# Mutating a minibinder against a Streptomyces KTSC domain-containing protein

Target, a KTSC domain-containing protein from an unclassified Streptomyces: MYEPHQVMVGAYKDVTSYWQTFRRSDVTYVYNARHSGAAYFLYSSGYTSCAEPGRQASLYHRGYGKVTGIRIVTGSRCYA

Starting binder, 74 residues: MNALFVFIFWNENGELMFALVIEKKDGTVVELELTYDQYIRIYERERRKDPNSTAAIAMRPSKEAFEEILRLSQ

Predicted structure:
């Protein structure tokens, strides 16, 4: 049995117009399990990346720095 | 259980870890930080319940993810 960590509800669920703080800066990979809503990731460099619902994506990008933010949008296609 | 995200990361000891983000029935969002063995045990439980559930699909080991992690670790 493992004790779960409670995270900010909005950062992993809500569609927002602003960046939400991403607390786990050491991630290298994501699978976006949502049925809709692409997830954009903000890096300390200011660059971004994106994972579409139902797809995986690398979060390790040389020169981007570490992930600092996440923003989920209504649309399901990255950079559409 | 409704899975929202699976993240993979390296802990301070260089071990591969999984962060499973789920939405509980009451709407609460929690993040479970799991070792590989813990992740596999939860995955097998969910797959046996319903292999087509969102949790089982989201937690299914991804060949692409593991290949990318191996590539980055070299």
């Amino acid at each position: 049995m493992y004790e779960p960590h409670q995270v900010m509800v909005g950062a992993y669920k809500d569609v927002t117009s602003y960046w939400q703080t991403f607390r786990r800066s050491d991630v290298t990979y994501v699978y976006n399990a949502r049925h809709s809503g692409a997830a954009y990731f903000l890096y300390s460099s200011g660059y971004t990346s994106c994972a579409e619902p139902g797809r995986q994506a690398s979060l390790y990008h040389r020169g981007y720095g570490k992930v600092t933010g996440i923003r989920i949008v209504t649309g399901s296609r990255c950079y559409a | 259980m409704n899975a929202l995200f699976v993240f993979i990361f390296w802990n301070e000891n260089g071990e591969l870890m999984f962060a499973l983000v789920i939405e509980k029935k009451d709407g609460t969002v929690v993040e479970l930080e799991l070792t590989y063995d813990q992740y596999i045990r939860i995955y097998e439980r969910e797959r046996r319940k319903d292999p087509n559930s969102t949790a089982a699909i989201a937690m299914r080991p991804s060949k692409e993810a593991f290949e990318e992690i191996l590539r980055l670790s070299q």

The binder's first strand pairs with the target backbone along T28 to R34. Binder F5 and F7 rest on a largely hydrophobic patch around target Y12 and V30. Binder glutamates form salt bridges with target K13 and R24, and the binder's second helix covers target Y29 and Y31.

All structures and binding outcomes here are computed predictions, untested by experiment. Each mutant is made from, and compared with, the best design so far, called the working design.

## 1. E15R and T35N

Binder E15, in the second strand, and T35, in a loop, make no steady target contact. Checked in silico, the pair of mutations looks like an upgrade. Neither new residue engages the target either, so contacts do not explain the gain. Both mutations are carried forward.

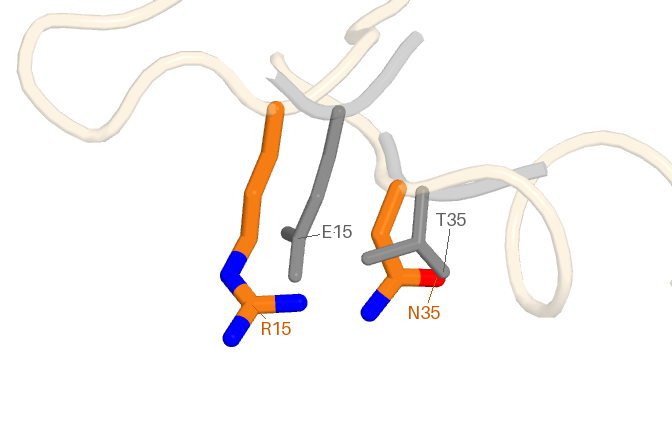
E15R and T35N, with old side chains gray and new ones orange; target residues, blue elsewhere, are too distant to appear. The close-ups each come from a single predicted structure, whose polar contacts are dashed; a bond that most other predictions lack is treated as absent in the text.

## 2. F7Y

Binder F7, in the first strand, lies against target Y12, F22, V27, V30, F41 and L59. With F7Y, predicted binding rises. Tyrosine keeps these contacts except L59, while binder W10 gains a backbone hydrogen bond to target D26 and binder T54 meets target H35. The added hydroxyl may reseat the ring in a way that extends the strand pairing. F7Y joins the working design.

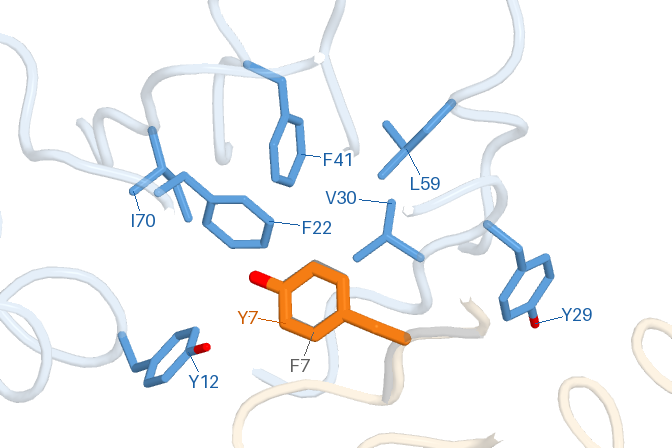
F7Y among target Y12, F22, V30, F41 and L59.

## 3. E31D

Binder E31, in the third strand, forms a salt bridge with target R24. Carrying E31D, the modelled complex appears as stable as before. Aspartate keeps the bridge and also touches target M8, so a shorter acid seems adequate. The mutation is not kept.

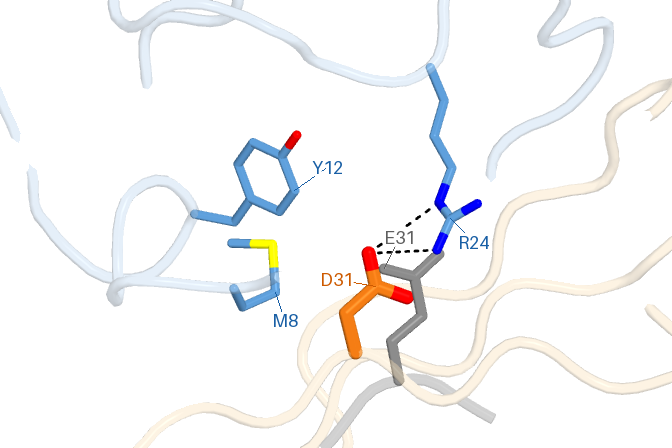
E31D with target M8, Y12 and R24.

## 4. P61A

Binder P61, in the second helix, rests on target Y31. The modelled complex suggests that P61A leaves binding unchanged. Alanine touches the same ring and probably supplies a similar small nonpolar surface. The working design retains proline.

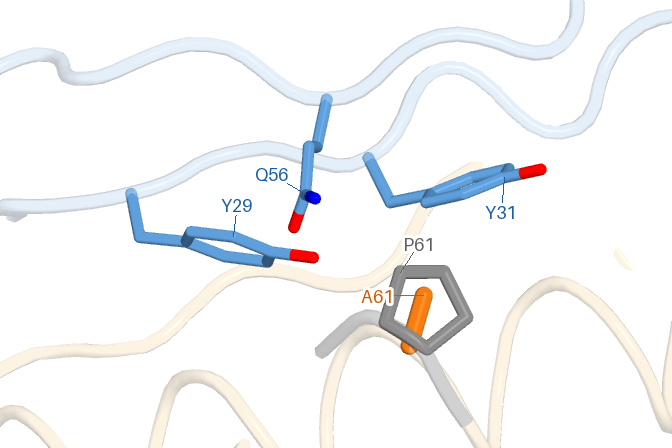
P61A near target Y29, Y31 and Q56.

## 5. F5K and A58V

Binder F5 contacts target Y12, V30, N32, R34, A39 and I72, while binder A58, in the second helix, meets target Y31. This mutant is predicted to perform far worse than the working design and is dropped. It cannot be placed reliably on the target. Burying a lysine charge in the hydrophobic patch is a likely cause, although valine could also crowd the helix contact.

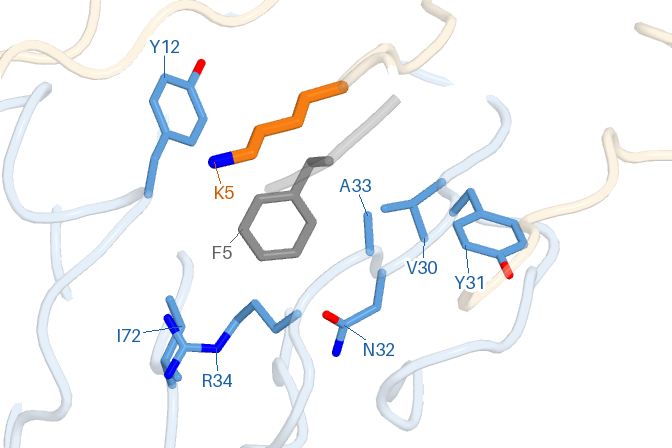
F5K overlaid on the earlier design's pose, near target Y12, V30 and I72.

## 6. A19L and V29T

Binder A19, in the second strand, touches target R24, and binder V29, in the third, contacts target V9, Y12 and K13. With A19L and V29T, binding is expected to decrease sharply. Leucine only grazes R24, threonine moves to target A11, and binder F5 loses target Y12 and V30. A polar hydroxyl replacing a valine methyl may unsettle this packing, but the two effects are not separated. Neither mutation is kept.

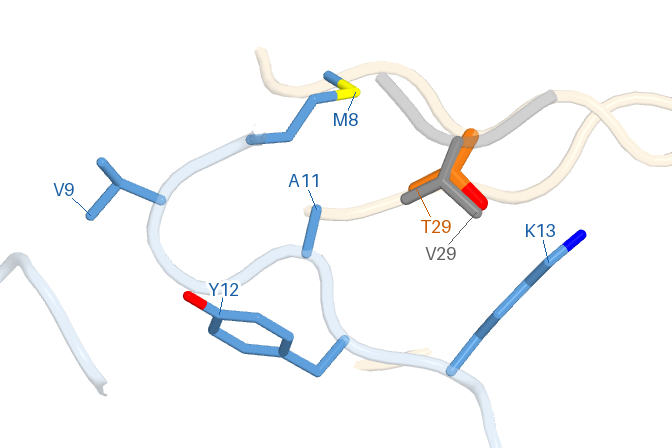
V29T with target V9, A11, Y12 and K13.

## 7. A19L and I57L

Binder A19, against target R24, now changes together with binder I57, a second-helix residue that skims target Y31. In silico, A19L with I57L looks like a wash, and the pair is set aside. Both leucines preserve the earlier contacts. Leucine can thus be tolerated at position 19, which points toward V29T, or the combination, as the problem in mutant 6.

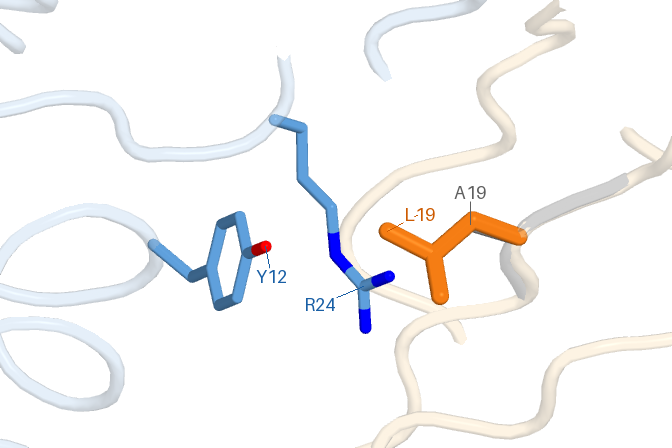
A19L beside target Y12 and R24.

## 8. E31N

E31N removes the charge with which binder E31 pairs with target R24. Binding holds steady, per the model. Asparagine only brushes target R23, but binder E12 now bridges to target R24, and binder E33 to R23. These other acids may compensate. The working design is unchanged.

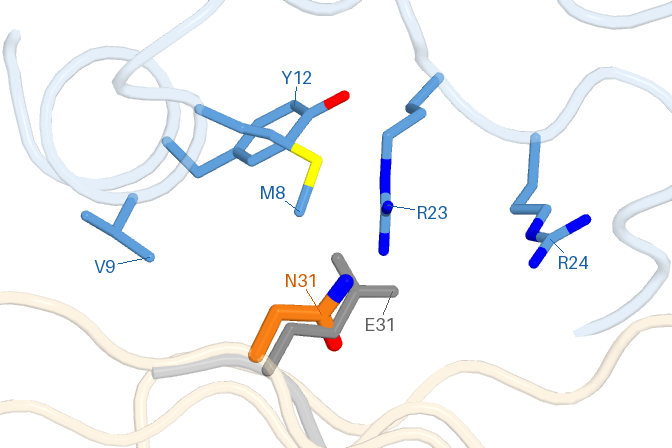
E31N near target Y12, R23 and R24.

## 9. W10L and T54V

Binder W10, in the first strand, pairs with the backbone of target D26, and binder T54, in the second helix, lies against target H35. With W10L and T54V, the computed complex appears much less stable, and the mutant is discarded. Both contacts become marginal, binder F5 loses target V30, and binder P61 leaves target Y31. The binder seems to shift as a whole, though neither mutation can be blamed alone.

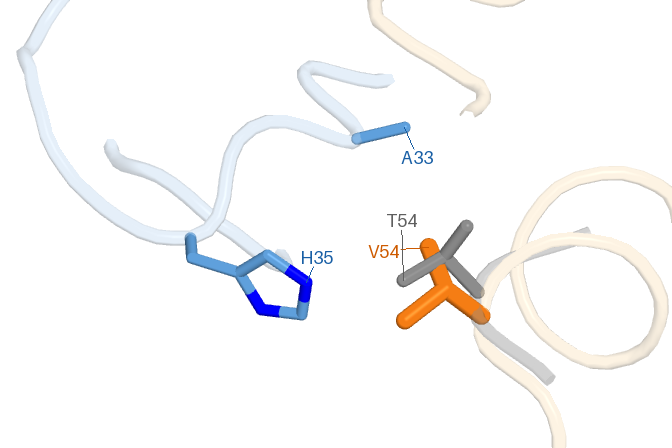
T54V with target A33 and H35.

## 10. A3V

Binder A3, in the loop before the first strand, scarcely reaches target A33. Modelling suggests that A3V greatly loosens binding. Valine packs against A33, but binder Y7 leaves target F41 for target R24 and a hydrogen bond to target Y12, and binder T54 loses target H35. Extra bulk here may lever the strand out of position. Alanine stays.

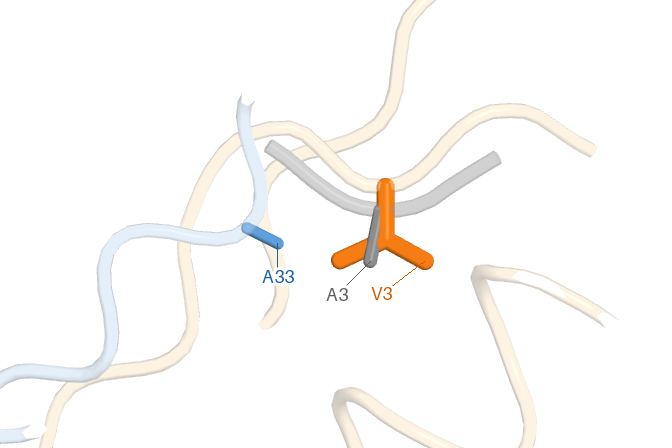
A3V next to target A33.

## 11. W10N and A19W

Binder W10 bonds to the backbone of target D26, and binder A19 meets target R24. The W10N and A19W mutant fares far worse in prediction and is dropped. Asparagine has no lasting contact, while the new tryptophan spreads over target Y12, F22 and R24. Binder E31 loses its salt bridge, and binder P61 leaves target Y31. The large ring may act as a wedge, although W10N could contribute.

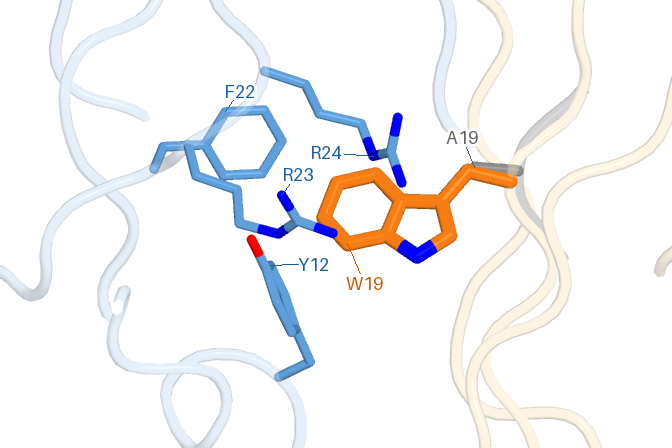
A19W with target Y12, F22, R23 and R24.

## 12. V6I and W10R

In the first strand, binder V6 and W10 make backbone hydrogen bonds with target Y31 and D26, respectively. With V6I and W10R, binding is expected to stay level. Isoleucine keeps its pairing, whereas arginine only grazes D26. Losing that bond is therefore unlikely to explain mutants 9 and 11 by itself. Neither mutation is adopted.

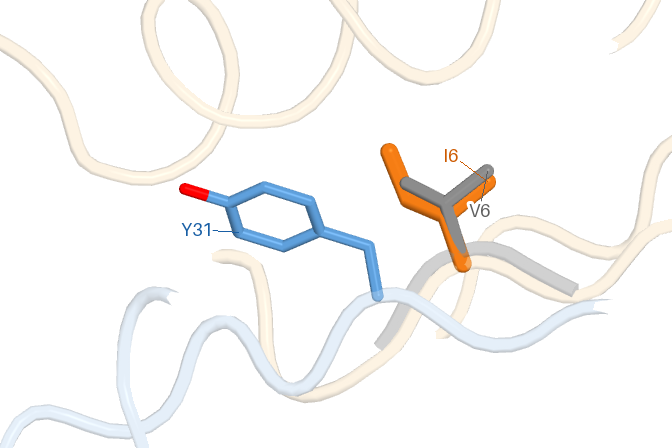
V6I beside target Y31.

## 13. E23M and E33K

Binder E23 and E33, in the second and third strands, form salt bridges with target K13 and R24, respectively. Checked computationally, E23M with E33K looks like a major downgrade and is rejected. No dependable binding arrangement emerges. Removing one negative charge and reversing another probably suits this basic surface poorly, but their separate costs are unknown.

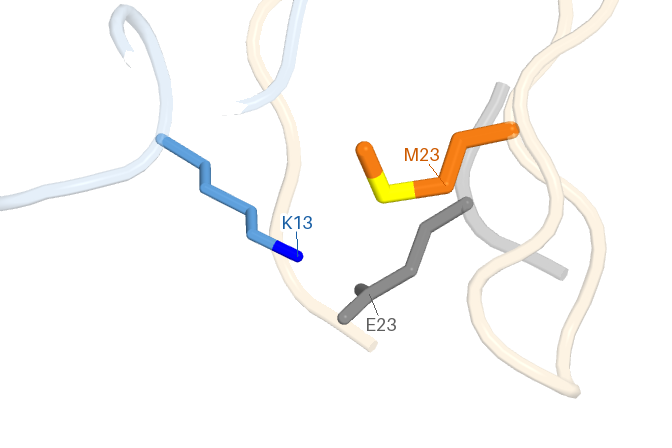
E23M with target K13.

## 14. A3I and A65S

Binder A3 lightly touches target A33, and binder A65, in the second helix, sits on target Y29. With A3I and A65S, predicted binding drops steeply. Isoleucine packs against A33, and serine keeps Y29 while adding a hydrogen bond to target Q56. Binder Y7 and T54 change contacts just as with A3V, suggesting that bulk at position 3 is again involved. Neither mutation is kept.

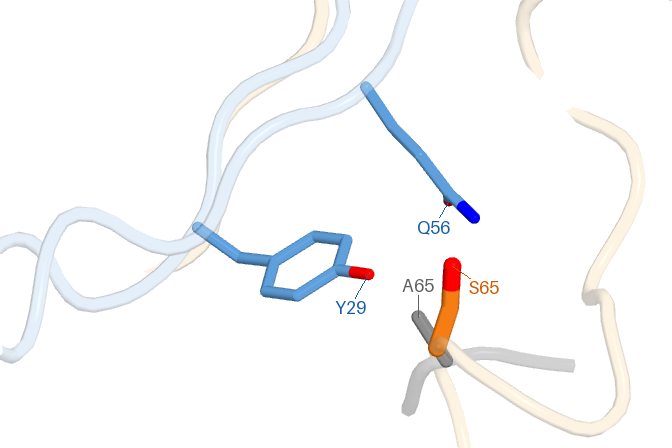
A65S with target Y29 and Q56.

## 15. F5L

Binder F5 spans the patch from target Y12 and V30 to A39 and I72. Carrying F5L, the modelled complex appears about as stable as with the working design. Leucine retains only Y12 and V30, and binder Y7 trades target F41 for R24. A smaller hydrophobic side chain apparently suffices, and losing F41 need not be costly. The working design keeps phenylalanine.

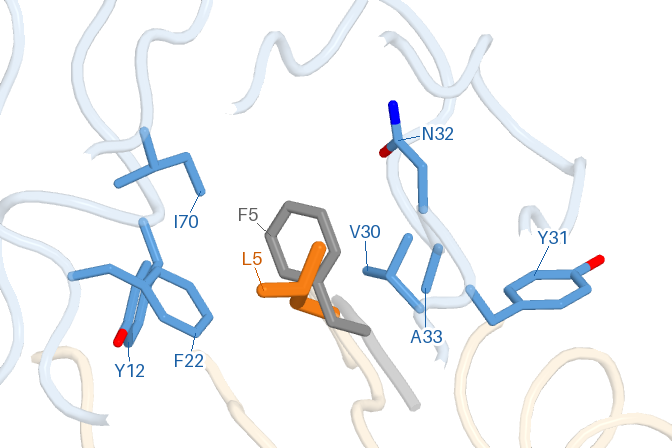
F5L among target Y12, F22, V30 and N32.

## 16. A3F and E23F

Binder A3 sits at the edge of target A33, and binder E23 pairs with target K13. The model suggests that A3F with E23F severely weakens binding, and the mutant is discarded. Its position on the target is uncertain. Bulk at position 3 and loss of the acid at 23 are both plausible causes.

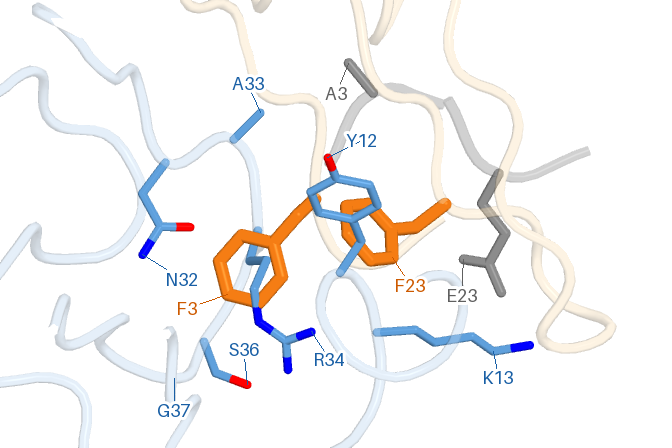
A3F and E23F overlaid on the earlier design's pose, near target K13, A33 and R34.

## 17. V6I and Y39F

Binder V6 pairs with target Y31, while binder Y39, in the first helix, has no steady target contact. The V6I and Y39F mutant is predicted to perform on par with the working design and is not adopted. Contacts are unchanged, presumably because position 6 binds through its backbone and position 39 stays outside the interface.

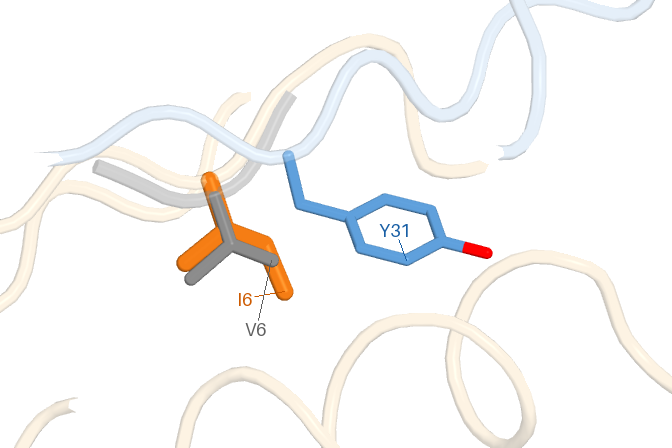
V6I with target Y31.

## The best design

The best design carries F7Y, E15R and T35N. It is predicted to bind far better than the starting binder, with a confidently modelled interface.

Final sequence: MNALFVYIFWNENGRLMFALVIEKKDGTVVELELNYDQYIRIYERERRKDPNSTAAIAMRPSKEAFEEILRLSQ

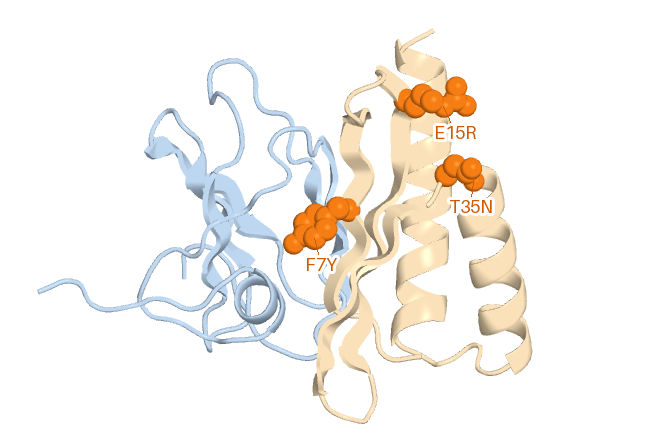
The final complex, with the target pale blue, the binder pale orange and the changed side chains as orange spheres.

## What this target wants from a binder

The predictions favor a strand, binder residues 4 to 10, that pairs with the target backbone and fills the neighboring hydrophobic patch. Binder position 7 does better with tyrosine than phenylalanine, and position 5 accepts phenylalanine or leucine. Nonpolar binder V21 and V29 cover target Y12, while compact side chains at binder positions 54, 58, 61, 62 and 65 fit against target H35, Y31 and Y29. Acids at binder positions 23 and 33 complement target K13 and R24, whereas the charge at binder position 31 is dispensable.

The clearest thing to avoid is enlarging binder A3. The predictions also disfavor lysine at binder position 5, threonine at 29, tryptophan at 19, replacing the acids at 23 and 33, and W10L with T54V, although that evidence comes only from double mutants. Throughout, they favor preserving the fit of the whole strand and helix over gaining a local contact.